# A nanobody against a helical face of a MafI family immunity protein

The site on this MafI family immunity protein from Actinacidiphila bryophytorum posed a problem of mixed chemistry. Valines and an alanine shared a mostly helical surface with tyrosines, a threonine, a histidine and an arginine, so a binder had to cover nonpolar carbon while leaving polar groups with partners.

Target sequence: MRKMFEFLRRGDRLAARDRVARRLREANELLAPEHGYGAVAVDTYLVHYRLGEAFDCLVEISGDEEPPRFWSLLGDSLADLTAFPALGVPKAGNAEECRRRRHLSEG

Starting nanobody (VHH): EVQLVESGGGLVQAGGSLRLSCVASGIDVRTALIAWYRQPPGNERDWVATINGRVILYADSVKGRFTVSRDNAKNTLYLQMNSLEPEDTATYYCWDYETDIWGQGTLVTVSS

The predicted pose of the binder on its target:
Amino acid sequence: MRKMFEFLRRGDRLAARDRVARRLREANELLAPEHGYGAVAVDTYLVHYRLGEAFDCLVEISGDEEPPRFWSLLGDSLADLTAFPALGVPKAGNAEECRRRRHLSEG
Amino acid sequence: EVQLVESGGGLVQAGGSLRLSCVASGIDVRTALIAWYRQPPGNERDWVATINGRVILYADSVKGRFTVSRDNAKNTLYLQMNSLEPEDTATYYCWDYETDIWGQGTLVTVSS
């Protein structure tokens, strides 16, 4: 299905790319220091604008201690990645976990 | 003063292997974030792999076929390319993140 491309412009996609990169970088800074290797991997994906991989890495290395802002940043990023699949499609399980964790942090 | 020089490109048959070298000067391959990119004919540069300290990441299209390694004594990175496909035909570049310096590139042609 090509409807996504019909509603999207290159400029809108580049703006979404930059928003996601910024938000995921901030989320990475919220991680506890003991996630050193994982945090370096996230930074490395972000250098290359591999946003789906960076998102997946953040979800997979996260723990129970992440603040609500961590999940808010990931949830907002997920919305952009869903709207612009060319930026990178997160794994379905990680997307579902992100939605679940964000919902819980709001309650 | 910072320089990256790629070599090792050439013509290879599909299914074959090739090892590329990226010789660095002015930066230390042990600590630098250095990436391999490739530019297929008539297309944009695509990310291939990155080494950042002990972390090595690969694009999905090359995982399991390509391996990055380094020789610290020679200040050199290698890209070992196995199970090559015609779609791997490209000019391969190394790139240093901090300085934004690119090498001149080395051409790899994979024939069917």

Numbering is sequential along each chain and follows no antibody scheme. All structures and binding effects here were computed, and experiments might show otherwise.

At the start, binder Y37, W47 and T50 hydrogen-bonded to target H48, while binder L33, W95 and Y97 gathered around target V47. The binder's CDR2 lay along the target from Y37 to H48. Each mutant was built on the best design so far, the working design, and compared with it.

## CDR2 along the target helix

With T50H made in the binder's CDR2, predicted binding went down sharply. The threonine had rested against target T44 and H48, hydrogen-bonding to the latter, whereas the mutant could not be placed reliably. An imidazole ring was probably too large for that space.

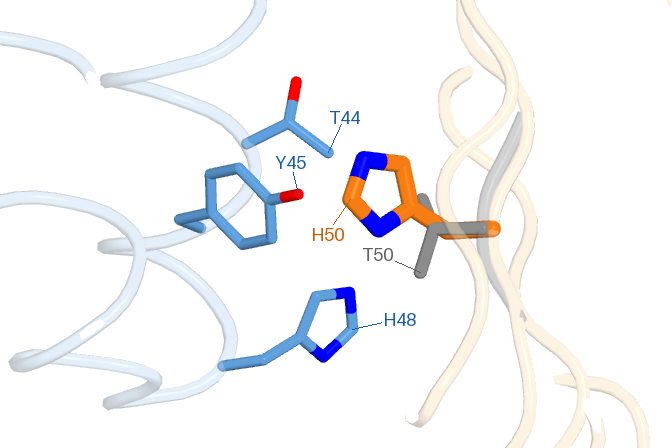
Binder T50H laid onto the earlier pose, with the old side chain gray, the new one orange, and target T44, Y45 and H48 blue. Here and below, any dashes link polar atoms that lie close in one sampled model; the text follows the consensus of the predictions, so the two can differ.

The computed binding verdict on binder N52R was much worse. The asparagine had touched target V40 and hydrogen-bonded to T44, and with arginine no dependable pose emerged. A long, charged side chain seemed a poor substitute for that short amide.

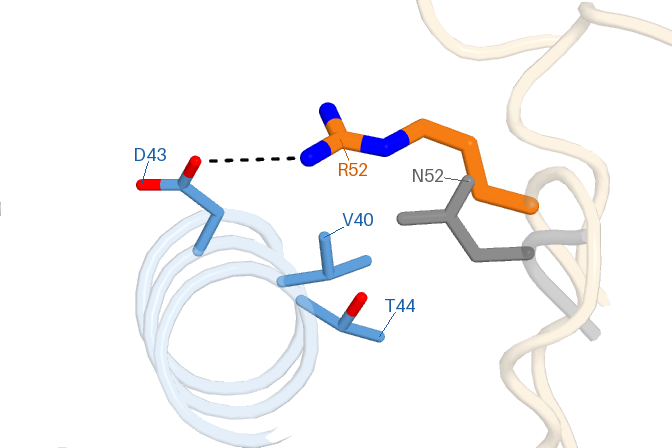
Binder N52R with target V40, D43 and T44.

Once T50S and V55W were introduced together, the nanobody became a far weaker predicted binder. Binder T50 had met target T44 and H48, and V55 had covered target Y37, V40 and A41. The mutant's placement was uncertain, and this comparison could not separate the two changes.

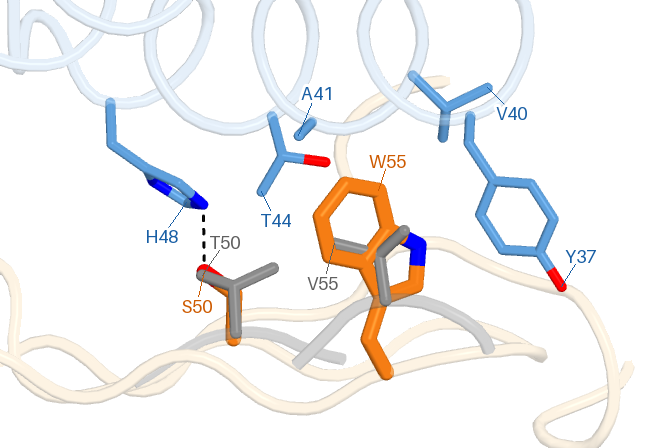
Binder T50S and V55W with target Y37, V40, A41, T44 and H48.

When L57W was made in the binder, modelled binding fell steeply. The leucine had lain against target T44 and Y45, but the tryptophan mutant found no convincing fit. Its broad, rigid indole may have crowded the helix.

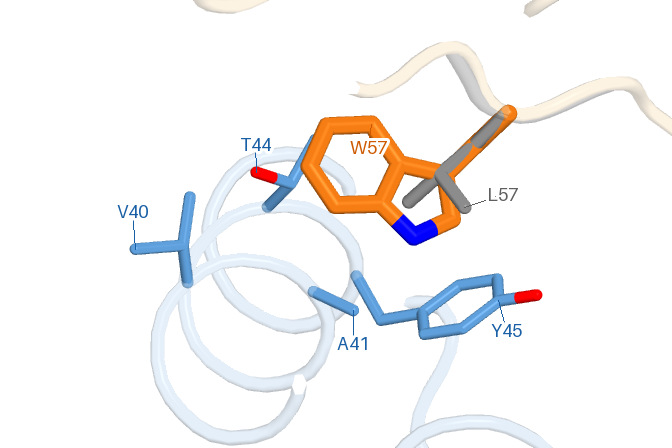
Binder L57W laid onto the earlier pose, with target V40, A41, T44 and Y45.

For binder L57F, the verdict was a large predicted loss of binding. Leucine's packing against target T44 and Y45 again gave way to an unreliable pose. Phenylalanine is also nonpolar, which suggested that shape mattered here as well as hydrophobicity.

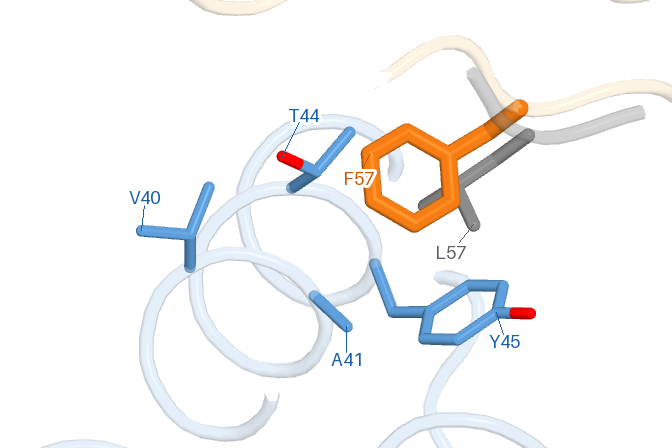
Binder L57F with target V40, A41, T44 and Y45.

## CDR3 against target V47 and H48

Once W95H was introduced into CDR3, the binder was expected to hold far more weakly. The tryptophan had spanned target V47 and H48, and no trustworthy arrangement emerged with histidine. The smaller, more polar ring probably could not supply the same packing surface.

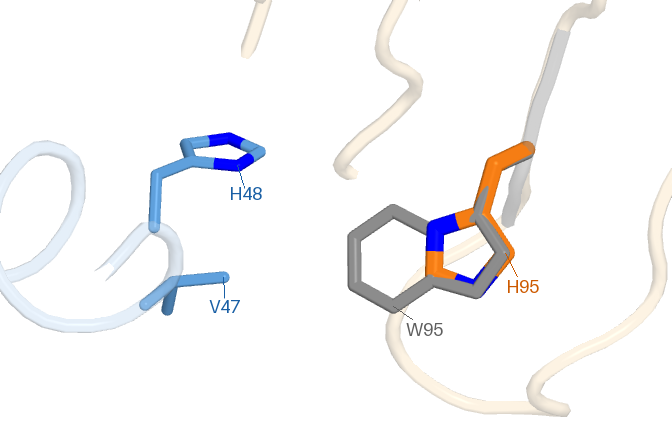
Binder W95H laid onto the earlier pose, with target V47 and H48.

## The edges and middle of the CDR2 contact

With A59V made in the binder, predicted binding went up greatly. Alanine and valine both only grazed target R50, so the contacts did not explain the gain. This mutant replaced the starting sequence as the working design.

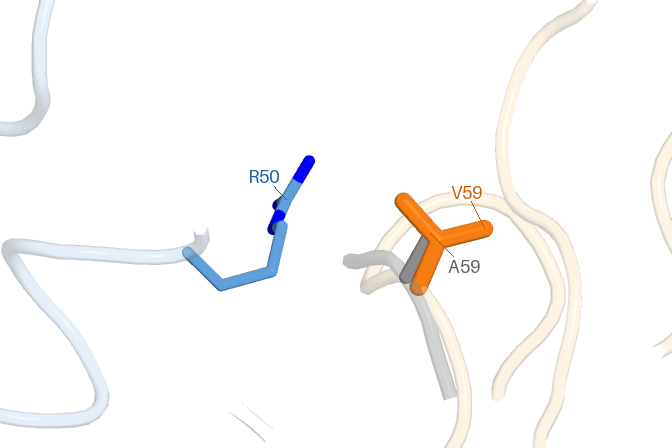
Binder A59V with target R50.

The modelled binding verdict on binder R54D with V55I was much worse. R54 had brushed target Y37, and V55 had sat against target Y37, V40 and A41. The mutant had no reliable pose, and the charge reversal, the added bulk or both could have been responsible.

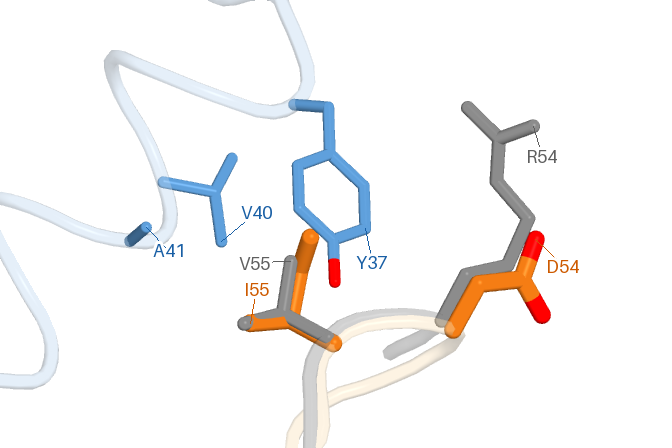
Binder R54D and V55I laid onto the earlier pose, with target Y37, V40 and A41.

Once L57M was introduced, the nanobody became a much weaker binder in the prediction. Methionine reached target A41, T44 and Y45, as leucine did in the working design, but binder V55 lost its contact with target A41. The branched leucine may have supported neighboring packing better than a flexible chain could.

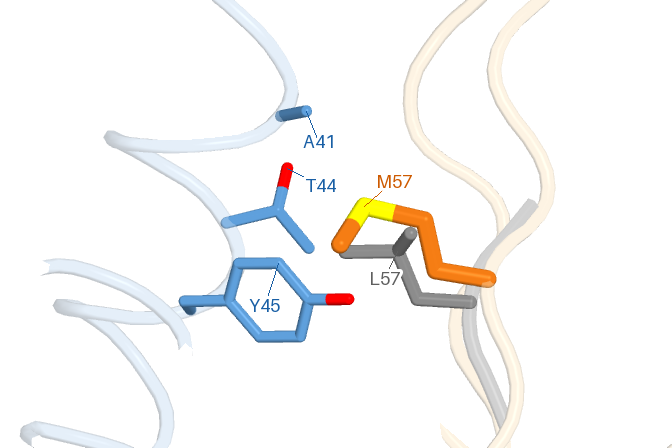
Binder L57M with target A41, T44 and Y45.

When V55A was made in the binder, computed binding dropped heavily. Valine had covered target Y37, V40 and A41, whereas alanine reached only V40. Removing two methyl groups apparently left too little side chain to span this patch.

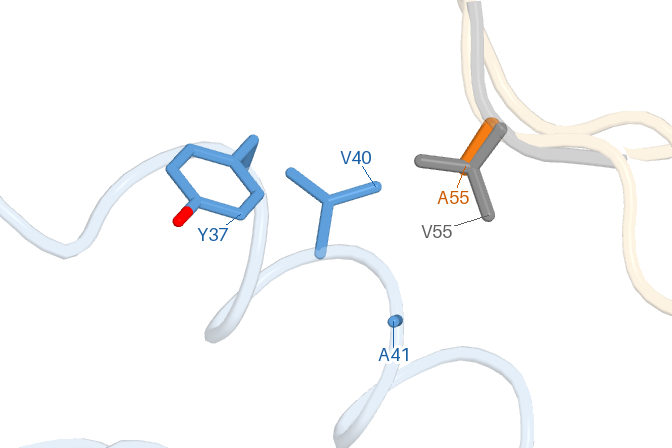
Binder V55A with target Y37, V40 and A41.

For binder T50L with I56F, the verdict was far poorer predicted binding. T50 had packed against target T44 and hydrogen-bonded to H48, while I56 had only skimmed target Y37. Both changes added bulk and the resulting pose was doubtful, so neither could be singled out from this pair.

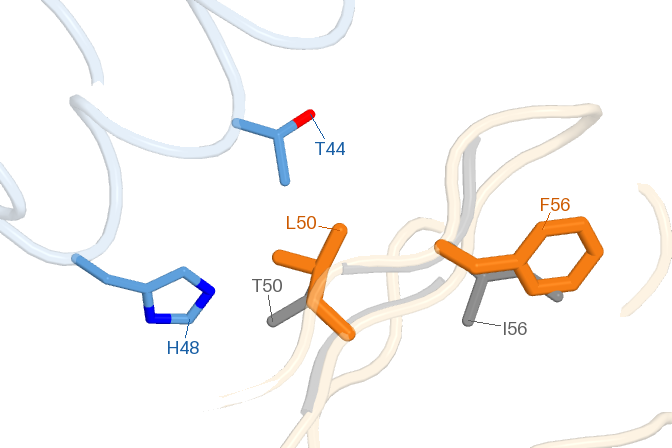
Binder T50L and I56F laid onto the earlier pose, with target T44 and H48.

Once V59R was introduced, the binder's expected affinity became far lower. Valine had made glancing contact with target R50, and the arginine mutant could not be positioned with confidence. Repulsion between the two positive side chains was a plausible cause, and V59 stayed.

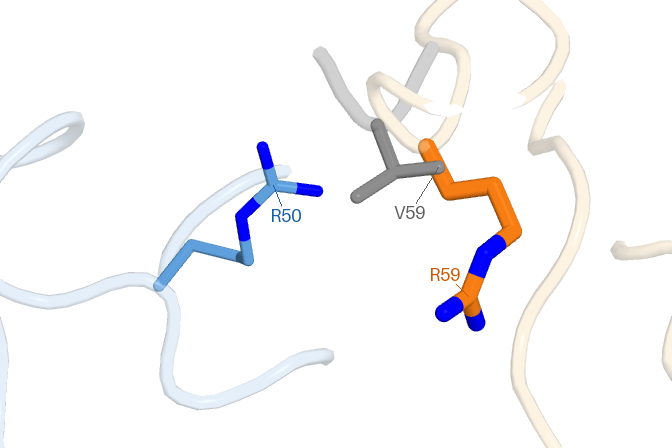
Binder V59R with target R50.

With N52K made in the binder, modelled binding went down a long way. Asparagine's hydrogen bond to target T44 disappeared, and lysine merely brushed target V40 and T44. Together with N52R, this suggested that the position suited a short, neutral polar group better than a long cation.

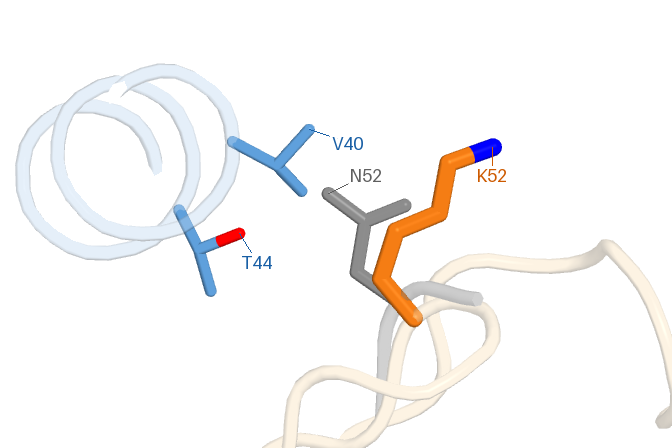
Binder N52K with target V40 and T44.

The predicted binding verdict on binder T50L alone was much worse. Threonine's contacts with target T44 and H48 gave way to an uncertain pose, perhaps because leucine was larger and had no hydroxyl for H48. This change was therefore enough to cause a large loss without I56F.

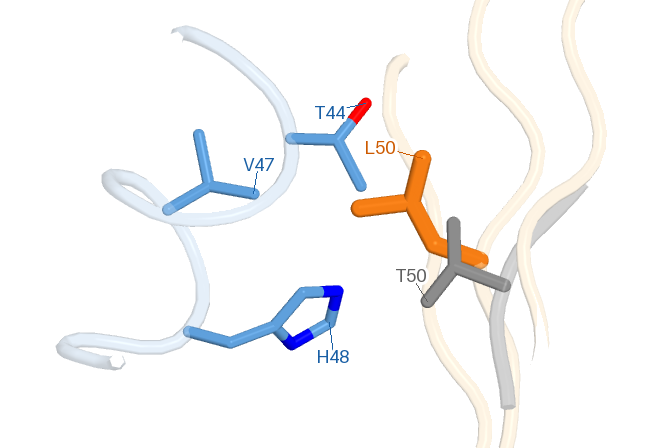
Binder T50L with target T44, V47 and H48.

Once V55G was introduced, the nanobody was computed to be a far weaker binder. Packing against target Y37, V40 and A41 dwindled to a faint touch on V40, and the binder adopted a different pose. As with alanine, lost nonpolar surface was a likely cause, possibly compounded by a looser backbone.

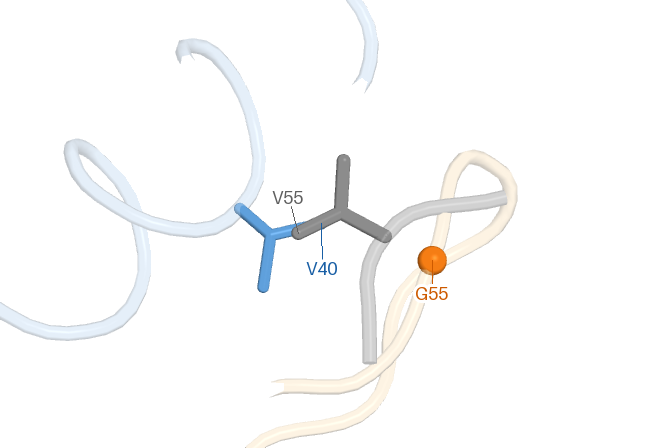
Binder V55G with target V40, the old binder laid onto the new pose.

When T50S was made alone in the binder, predicted binding went up, and the change joined A59V in the working design. Serine kept the hydrogen bond and packing with target H48 but gave up threonine's contact with target T44. A small hydroxyl-bearing residue seemed to suit this spot, consistent with the histidine and leucine results. This also pointed to V55W in the earlier paired loss, although that mutant had lacked V59.

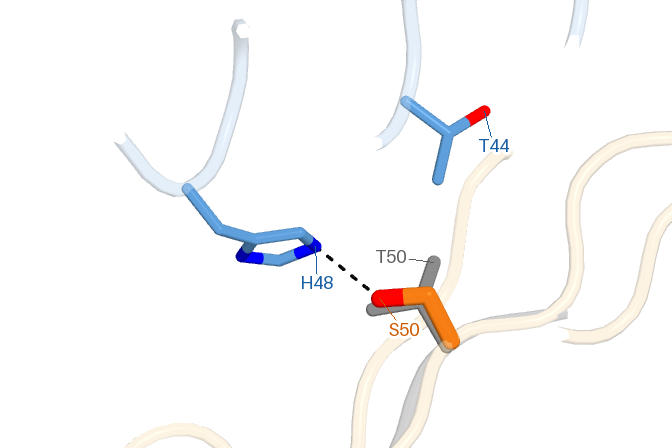
Binder T50S with target T44 and H48.

## CDR1 and CDR3

The computed binding verdict on binder A32S with Y97H was an improvement, and both changes were carried forward. Position 32 in CDR1 had no lasting target contact before or after, while H97 in CDR3 lay against target V47 as the tyrosine had. Elsewhere, binder R54 gained packing against target Y37. That may have helped, but neither change could be credited alone.

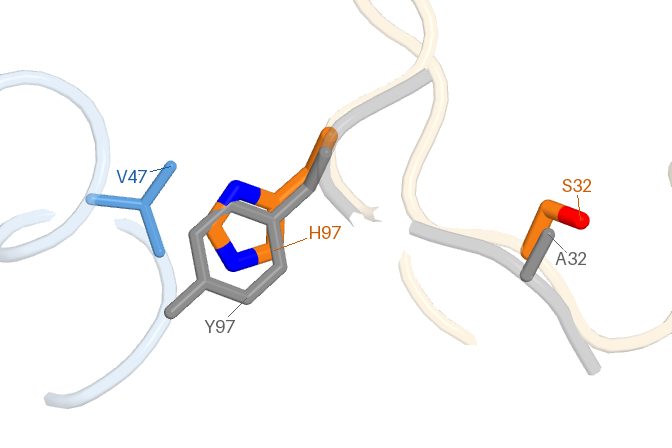
Binder A32S and Y97H with target V47.

Once R30S was introduced into CDR1, the nanobody was predicted to bind about as tightly as before. Neither arginine nor serine made a persistent target contact, which probably explained the indifference. The working design kept R30.

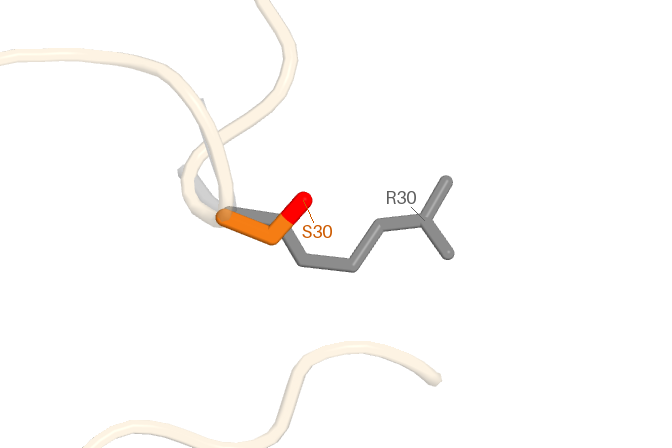
Binder R30S, with no target residue close enough to be drawn.

## The whole interface

The best design overall carried A32S, T50S, A59V and Y97H. It was predicted to bind far better than the starting nanobody, with a confidently modelled interface.

Final sequence: EVQLVESGGGLVQAGGSLRLSCVASGIDVRTSLIAWYRQPPGNERDWVASINGRVILYVDSVKGRFTVSRDNAKNTLYLQMNSLEPEDTATYYCWDHETDIWGQGTLVTVSS

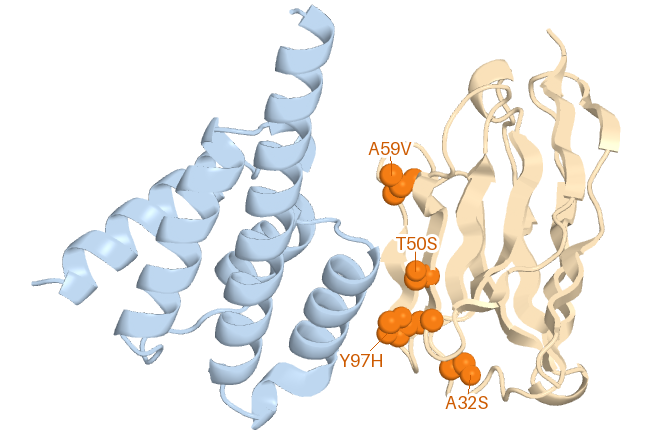
The final complex, with the target pale blue, the binder pale orange and the side chains that differ from the start as orange spheres.

The predictions favored a binder that surrounded target H48 with hydrogen-bonding partners: the framework aromatics Y37 and W47, and a small hydroxyl at position 50, preferably serine. Target V47 was covered by binder L33, W95 and H97, with histidine accommodated at 97 but strongly disfavored at 95.

Along the helix, the favored binder offered the short amide of N52 to target T44, the compact V55 to target Y37, V40 and A41, and the branched L57 to target A41, T44 and Y45. Binder R54 both packed against and hydrogen-bonded to target Y37 in the final model. Valine was the best residue tried at binder position 59, for reasons the contacts left open.

In the binder, the predictions argued against larger residues at 50, long positive side chains at 52, arginine at 59, anything smaller than valine at 55, and aromatics or methionine at 57. Larger residues at 55 also looked unpromising, although they were only tried alongside other changes.